Substitutions in a minibinder against 2-C-methyl-D-erythritol 2,4-cyclodiphosphate synthase

The target was bacterial 2-C-methyl-D-erythritol 2,4-cyclodiphosphate synthase.

Target sequence: MVKTGIGYDVHPLAEGVTLIIGGVKIDSPRGSVGHSDGDVLFHAVVDALLGAANLGDIGQHFPSSDERWQGKESIHFLEHAAELIRKEGFEIDHIDSTVILEEPKLADIIPEMTYKISYTLQIEESAVSIKATTTDKMGFIGRGEGVGAVAVATISK

Starting binder: GATLVEMAAMLMDVVMHKSDDEIEALIDAIEEYDEPEENQQVIIMLKILYDNTEDPELRRRAVEQMALR

The predicted pose of the binder on its target:
Amino acid sequence: MVKTGIGYDVHPLAEGVTLIIGGVKIDSPRGSVGHSDGDVLFHAVVDALLGAANLGDIGQHFPSSDERWQGKESIHFLEHAAELIRKEGFEIDHIDSTVILEEPKLADIIPEMTYKISYTLQIEESAVSIKATTTDKMGFIGRGEGVGAVAVATISK
Amino acid sequence: GATLVEMAAMLMDVVMHKSDDEIEALIDAIEEYDEPEENQQVIIMLKILYDNTEDPELRRRAVEQMALR
């Protein structure tokens, strides 16, 4: 049985906030604002995995009011999602993803993000695809005011 | 009709290309897709489509399809 899930996350960018995408700290004057480290890529992947397994969404599993997750980096959400998926008897087969960000360019950083996702999920690097794009100056992401990510997860049992 | 997997692949092309022709094709597929168990996933796709076009008619169709679910 093969199942597919889709995740989508968007965060505002603010001056003086650290930018973390795919578990990698990125040199930027602006970073993503959120209750966690604001890692849009990890969040989209978590939602894709949970959606594929019909386990709800990131907010149901990692509420900001829960002490276990307060102050935790988003890598811990990804670790826990992988545990939940495997506890249901699924294997994680493939992650496709796209980060939507006007600046900075991410091309040189993608290999490290790929390694962090694949290592955290305990799957081959070849099973993780990360692309980056802009919005062609469209909307608040195009104005440099936000960052987004879309992920599609494939799982099987 | 298109499967959820096929629509997800179309969606990833939309996000990269932001082509209104591709967005319209995916909305067409969604309008013919009637699997209530997948409504949450279809709503997520529609939100992404809405965010990747400035065409007001495509945005209206996306909102209409979200409201039906």

All structures and binding effects described here came from calculation rather than experiment.

1. V15N replaced a valine in the binder's first helix that rested against target Thr98, Ile100 and Val150. Predicted binding was greatly reduced, leaving the starting design as the running best. The variant could not be placed reliably on the target, probably because a polar amide is costly to bury in such a nonpolar patch.

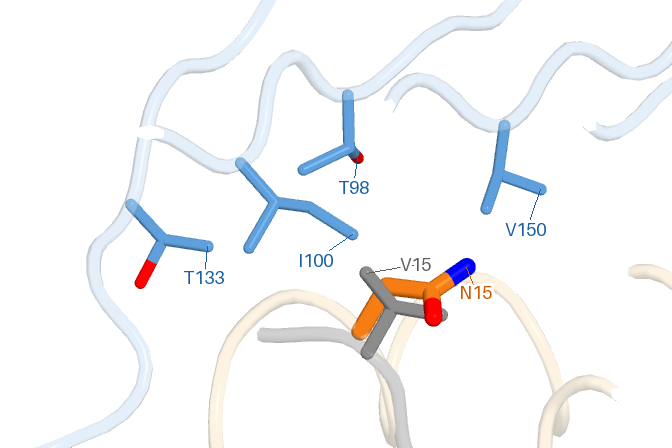
V15N, with the old side chain in gray, the new one in orange, and target Thr98, Ile100, Thr133 and Val150 in blue. Throughout, dashed lines are the polar contacts of just the one model drawn; some don't hold up in repeat predictions, and the text doesn't count them.

2. M12H+I44T changed binder Met12, which lay across target Asp96, Ser97, Val150 and Val152, and Ile44 in the third helix, which touched target Ile6. The calculation strongly disfavored the pair. No dependable complex emerged. A rigid, polar histidine may have fitted poorly where flexible methionine had spread over the strands, though neither substitution was tested alone.

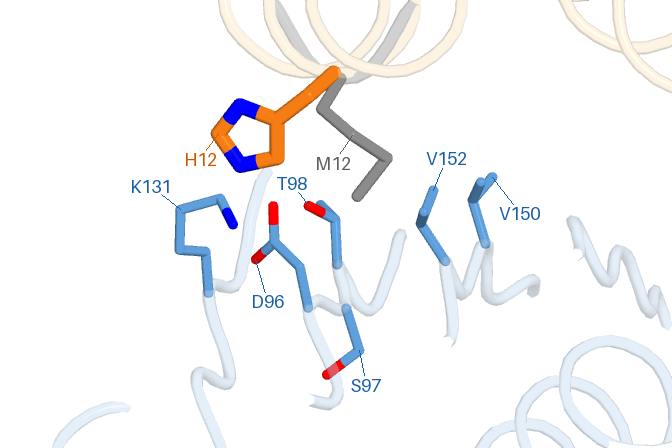
M12H overlaid on the earlier complex, near target Asp96, Ser97, Val150 and Val152.

3. M45V+I48Y altered two third-helix residues, Met45 against target Ile6 and Ile48 against target Tyr8 and Val150. Predicted binding was essentially unchanged, and the pair was not kept. Both new side chains retained the old partners, suggesting some freedom in hydrophobic shape here. Added contacts elsewhere, including binder Leu11 with target Val150, brought no net benefit.

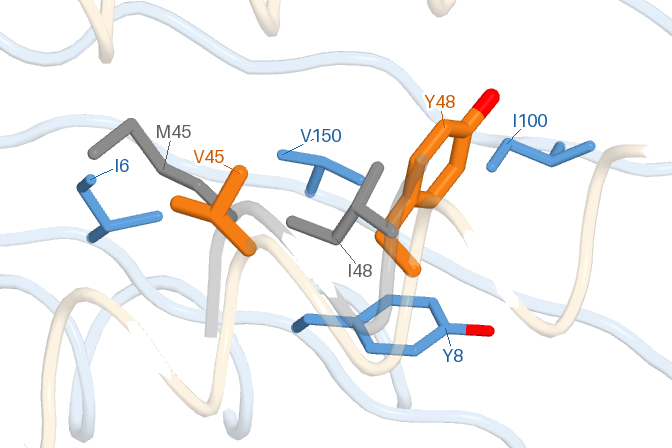
M45V+I48Y beside target Ile6, Tyr8, Ile100 and Val150.

4. In Q41D+E54D, the original Gln41 hydrogen-bonded to the backbone of target Thr4 and Ile6 and touched Gly5, while the binder's loop residue Glu54 met target Met138. The result was a large predicted loss, with no trustworthy binding arrangement. Aspartate cannot donate hydrogen bonds as an amide does, so a charge against the target backbone was a plausible cause, although E54D may have contributed.

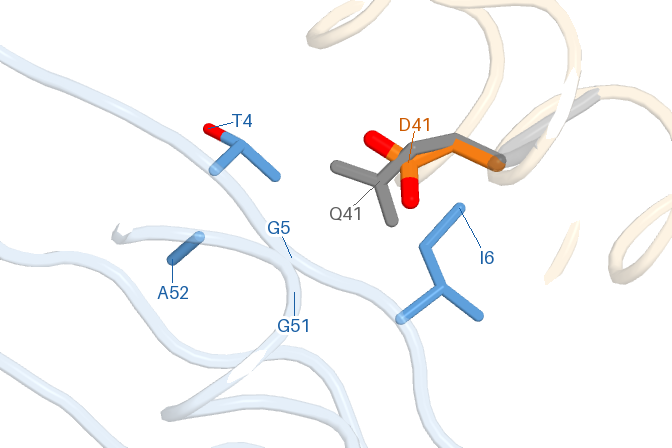
Q41D superimposed on the earlier complex, with target Thr4, Gly5, Ile6 and Gly51.

5. A8H+D51W replaced binder Ala8, tucked against target Ile6 and Val152, and binder Asp51, hydrogen-bonded to target Tyr8. The predicted effect was strongly negative. The binder's placement became uncertain; crowding at the alanine site, loss of the aspartate's hydrogen bond, or both could have been responsible.

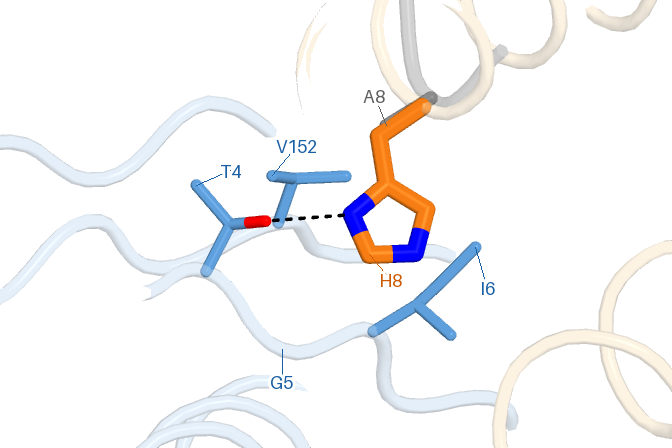
A8H near target Thr4, Gly5, Ile6 and Val152.

6. N52F changed a third-helix asparagine that only grazed target Met138. Predicted binding improved, and this design became the running best. Phe52 settled against target Ile100, so the ring probably extended the hydrophobic contact already made there by binder Val15.

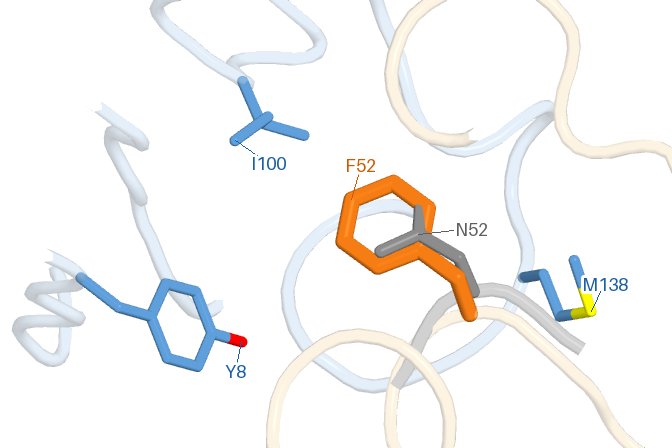
N52F with target Tyr8, Ile100 and Met138.

7. With Phe52 carried forward, L11M+I48S changed binder Leu11, marginally in contact with target Ile6 and Val150, and binder Ile48, seated on target Tyr8 and Val150. This design was heavily disfavored by the calculation, which gave no convincing complex. Small, polar serine likely left the hydrophobic patch poorly covered, but its effect could not be separated from that of L11M.

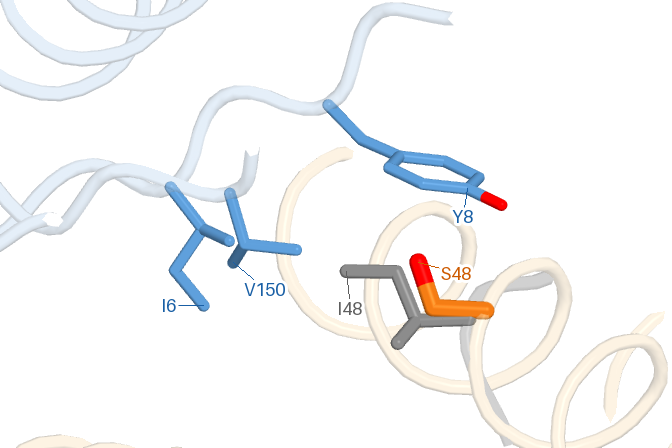
I48S overlaid on the earlier complex, beside target Ile6, Tyr8 and Val150.

8. L4N+D51M replaced binder Leu4, which brushed target Thr4, and binder Asp51, which both leaned on and hydrogen-bonded to target Tyr8. Predicted binding was sharply reduced. Asn4 remained peripheral, Met51 touched the tyrosine without the hydrogen bond, and binder Val15 lost target Val150. Nonpolar contact at position 51 seemed a poor substitute for the polar bond, though Asn4 might also have mattered.

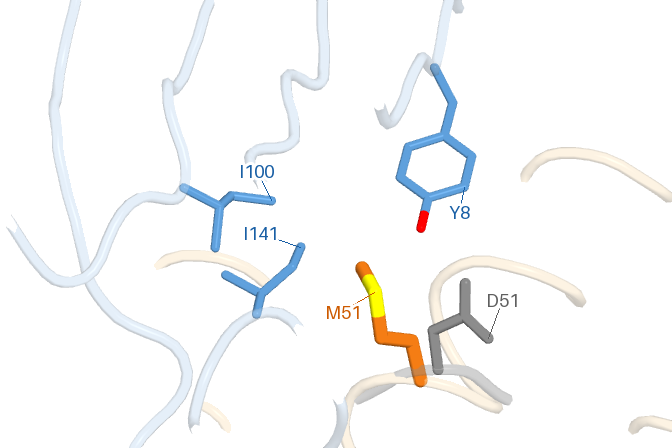
D51M with target Tyr8, Ile100 and Ile141.

9. A8Y+M12T changed two first-helix neighbors, Ala8 on target Ile6 and Val152, and Met12 on target Asp96, Ser97, Val150 and Val152. A large predicted loss followed. The new tyrosine added target Thr4 to the alanine's partners, but binder Thr12 only skimmed target Asp96 and Lys131, and binder Val15, Gln41 and Met45 all lost packing. The ring may have propped the binder away while the shorter threonine left a gap.

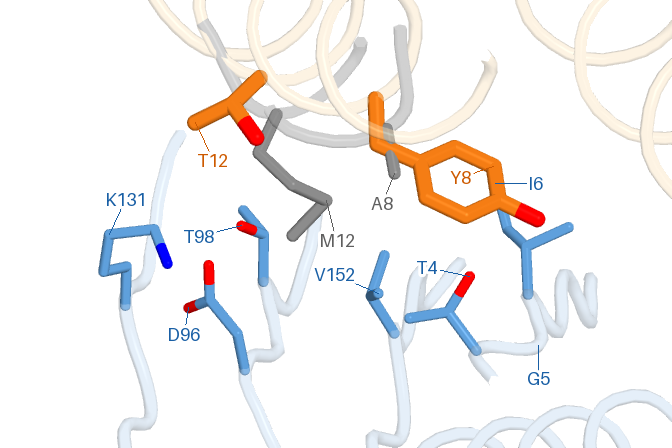
A8Y+M12T among target Thr4, Ile6, Asp96, Lys131 and Val152.

10. Q41N+I44T replaced binder Gln41, which now touched target Gly5 and Gly51 and hydrogen-bonded to the Ile6 backbone, and binder Ile44, which lay on target Ile6. The calculation favored the pair, and both substitutions joined the running best. Asn41 bonded to the backbone of target Thr4 and Ile6 and also packed against the latter. Thr44 contacted target Ile6 and Gly7, and binder Leu4 closed onto target Thr4. The smaller side chains perhaps fitted this strand more snugly, but neither could be credited alone.

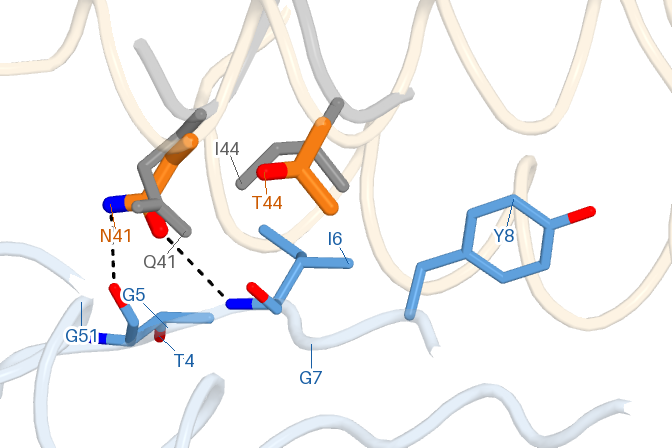
Q41N+I44T along target Thr4, Gly5, Ile6, Gly7 and Tyr8.

11. M16L+E54M changed binder Met16, lying against target Lys131 and Thr133, and binder Glu54, which by now had no consistent partner. The predicted effect was about neutral, so neither was retained. Leu16 held only the lysine and Met54 found no lasting contact, suggesting that the methionine's reach to target Thr133 was dispensable.

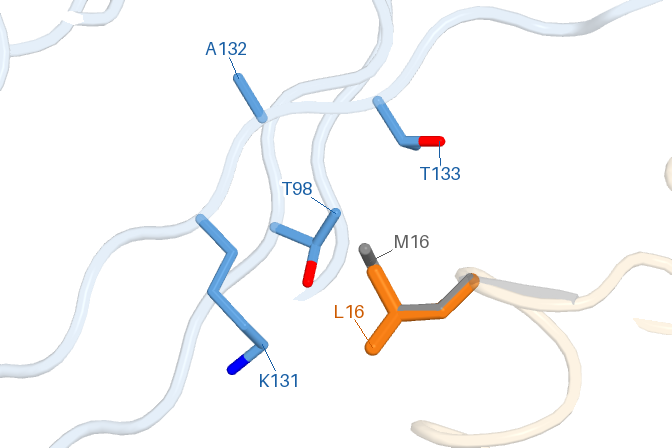
M16L near target Thr98, Lys131, Ala132 and Thr133.

12. I48V+E54D shortened both binder Ile48, on target Tyr8 and Val150, and the unengaged Glu54. There was no clear predicted gain or loss, and the running best stood. Val48 kept both partners, Asp54 grazed target Lys137, and binder Leu11 slipped off target Ile6. Valine apparently supplied enough hydrophobic surface.

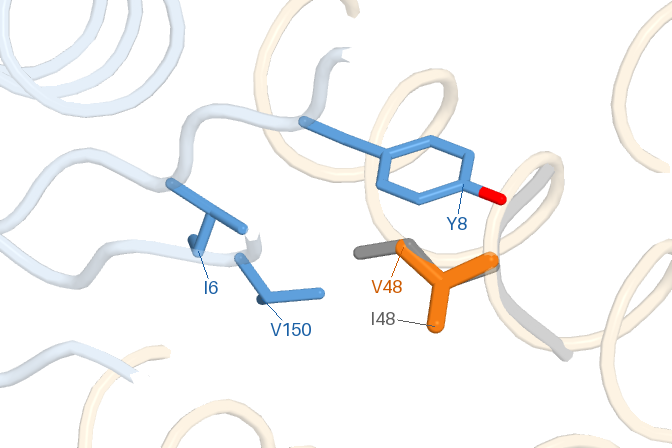
I48V beside target Ile6, Tyr8 and Val150.

13. N41F replaced the binder amide bonded to the backbone of target Thr4 and Ile6. Predicted binding was reduced. Phe41 covered target Thr4, Gly5 and Ile6 without hydrogen bonds, while binder Leu4, Val15 and Thr44 lost contact with target Thr4, Val150 and Gly7, respectively. This stretch of backbone appeared to suit a compact polar partner better than a bulky ring.

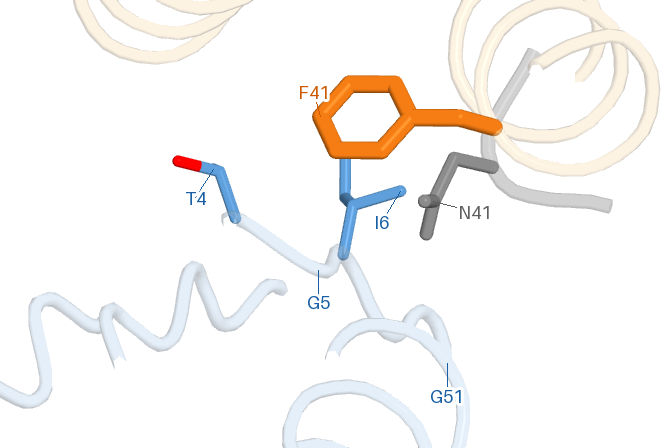
N41F with target Thr4, Gly5, Ile6 and Gly51.

14. D51T+E54L altered binder Asp51, with its hydrogen bond and packing against target Tyr8, and the partnerless Glu54. The predicted effect was negative. Thr51 kept a hydrogen bond but lost the packing, while Leu54 reached target Met138. A carboxylate may engage the tyrosine better than a neutral hydroxyl does, though a cost from the leucine could not be excluded.

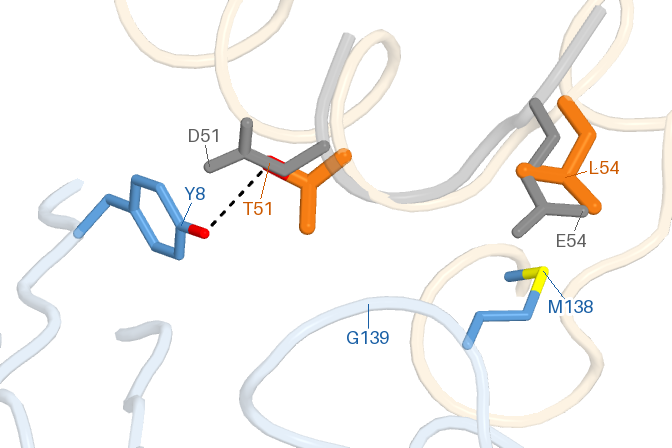
D51T+E54L near target Tyr8, Met138 and Gly139.

15. M45I put a branched side chain in place of the binder methionine touching target Ile6. Predicted binding stayed about the same, and Met45 was kept. Ile45 met the same residue, as did binder Leu4, consistent with a site that accepts several aliphatic shapes.

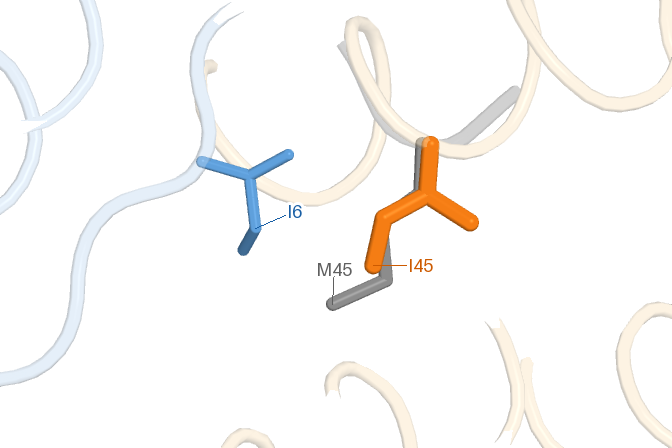
M45I next to target Ile6.

16. K18H+I48V changed the binder's loop residue Lys18, which hydrogen-bonded to target Thr133 and the Thr134 backbone and touched Thr135, along with binder Ile48 on target Tyr8 and Val150. The calculation neither favored nor disfavored the pair, and it was not adopted. His18 kept all but the Thr133 bond, and Val48 held both partners. Binder Thr44 and Phe52 gained target Tyr8 and Thr135, respectively, while binder Leu11 lost target Ile6, so small shifts may have balanced out.

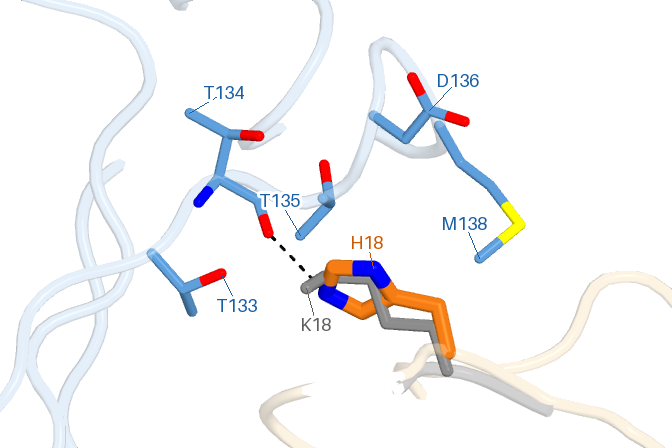
K18H with target Thr133, Thr134, Thr135, Asp136 and Met138.

The best design overall carried Q41N+I44T+N52F, with a confidently modelled interface and a large predicted gain over the start.

Final binder: GATLVEMAAMLMDVVMHKSDDEIEALIDAIEEYDEPEENQNVITMLKILYDFTEDPELRRRAVEQMALR

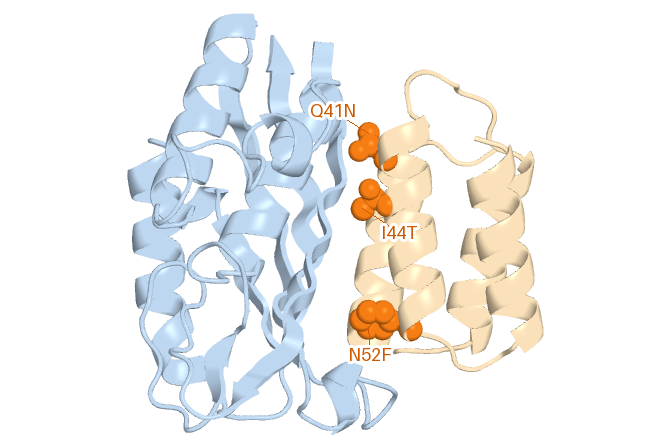
The final complex, with the target in pale blue, the binder in pale orange and side chains that differ from the start as orange spheres.

The predictions favored hydrophobic coverage of the target's strands. On the binder's first helix, that meant a small Ala8 by target Val152, a long, flexible Met12 spanning target Asp96, Ser97, Val150 and Val152, and a nonpolar Val15 on target Thr98, Ile100 and Val150. On the third helix, it meant an aliphatic residue at 45 against target Ile6, a hydrophobic one at 48 against target Tyr8 and Val150, and Phe52 on target Ile100.

The favored polar contacts were an amide at binder position 41 for the backbone of target Thr4 and Ile6, best as Asn41 paired with Thr44, and binder Asp51 for target Tyr8. Lysine or histidine at binder position 18 served for the target Thr134 backbone, and binder positions 16 and 54 appeared fairly permissive.

The clearest things to avoid in the binder were asparagine at 15 and phenylalanine at 41, each tested alone. Paired substitutions also argued, less directly, against bulk at 8, histidine or threonine at 12, aspartate at 41, serine at 48 and giving up Asp51.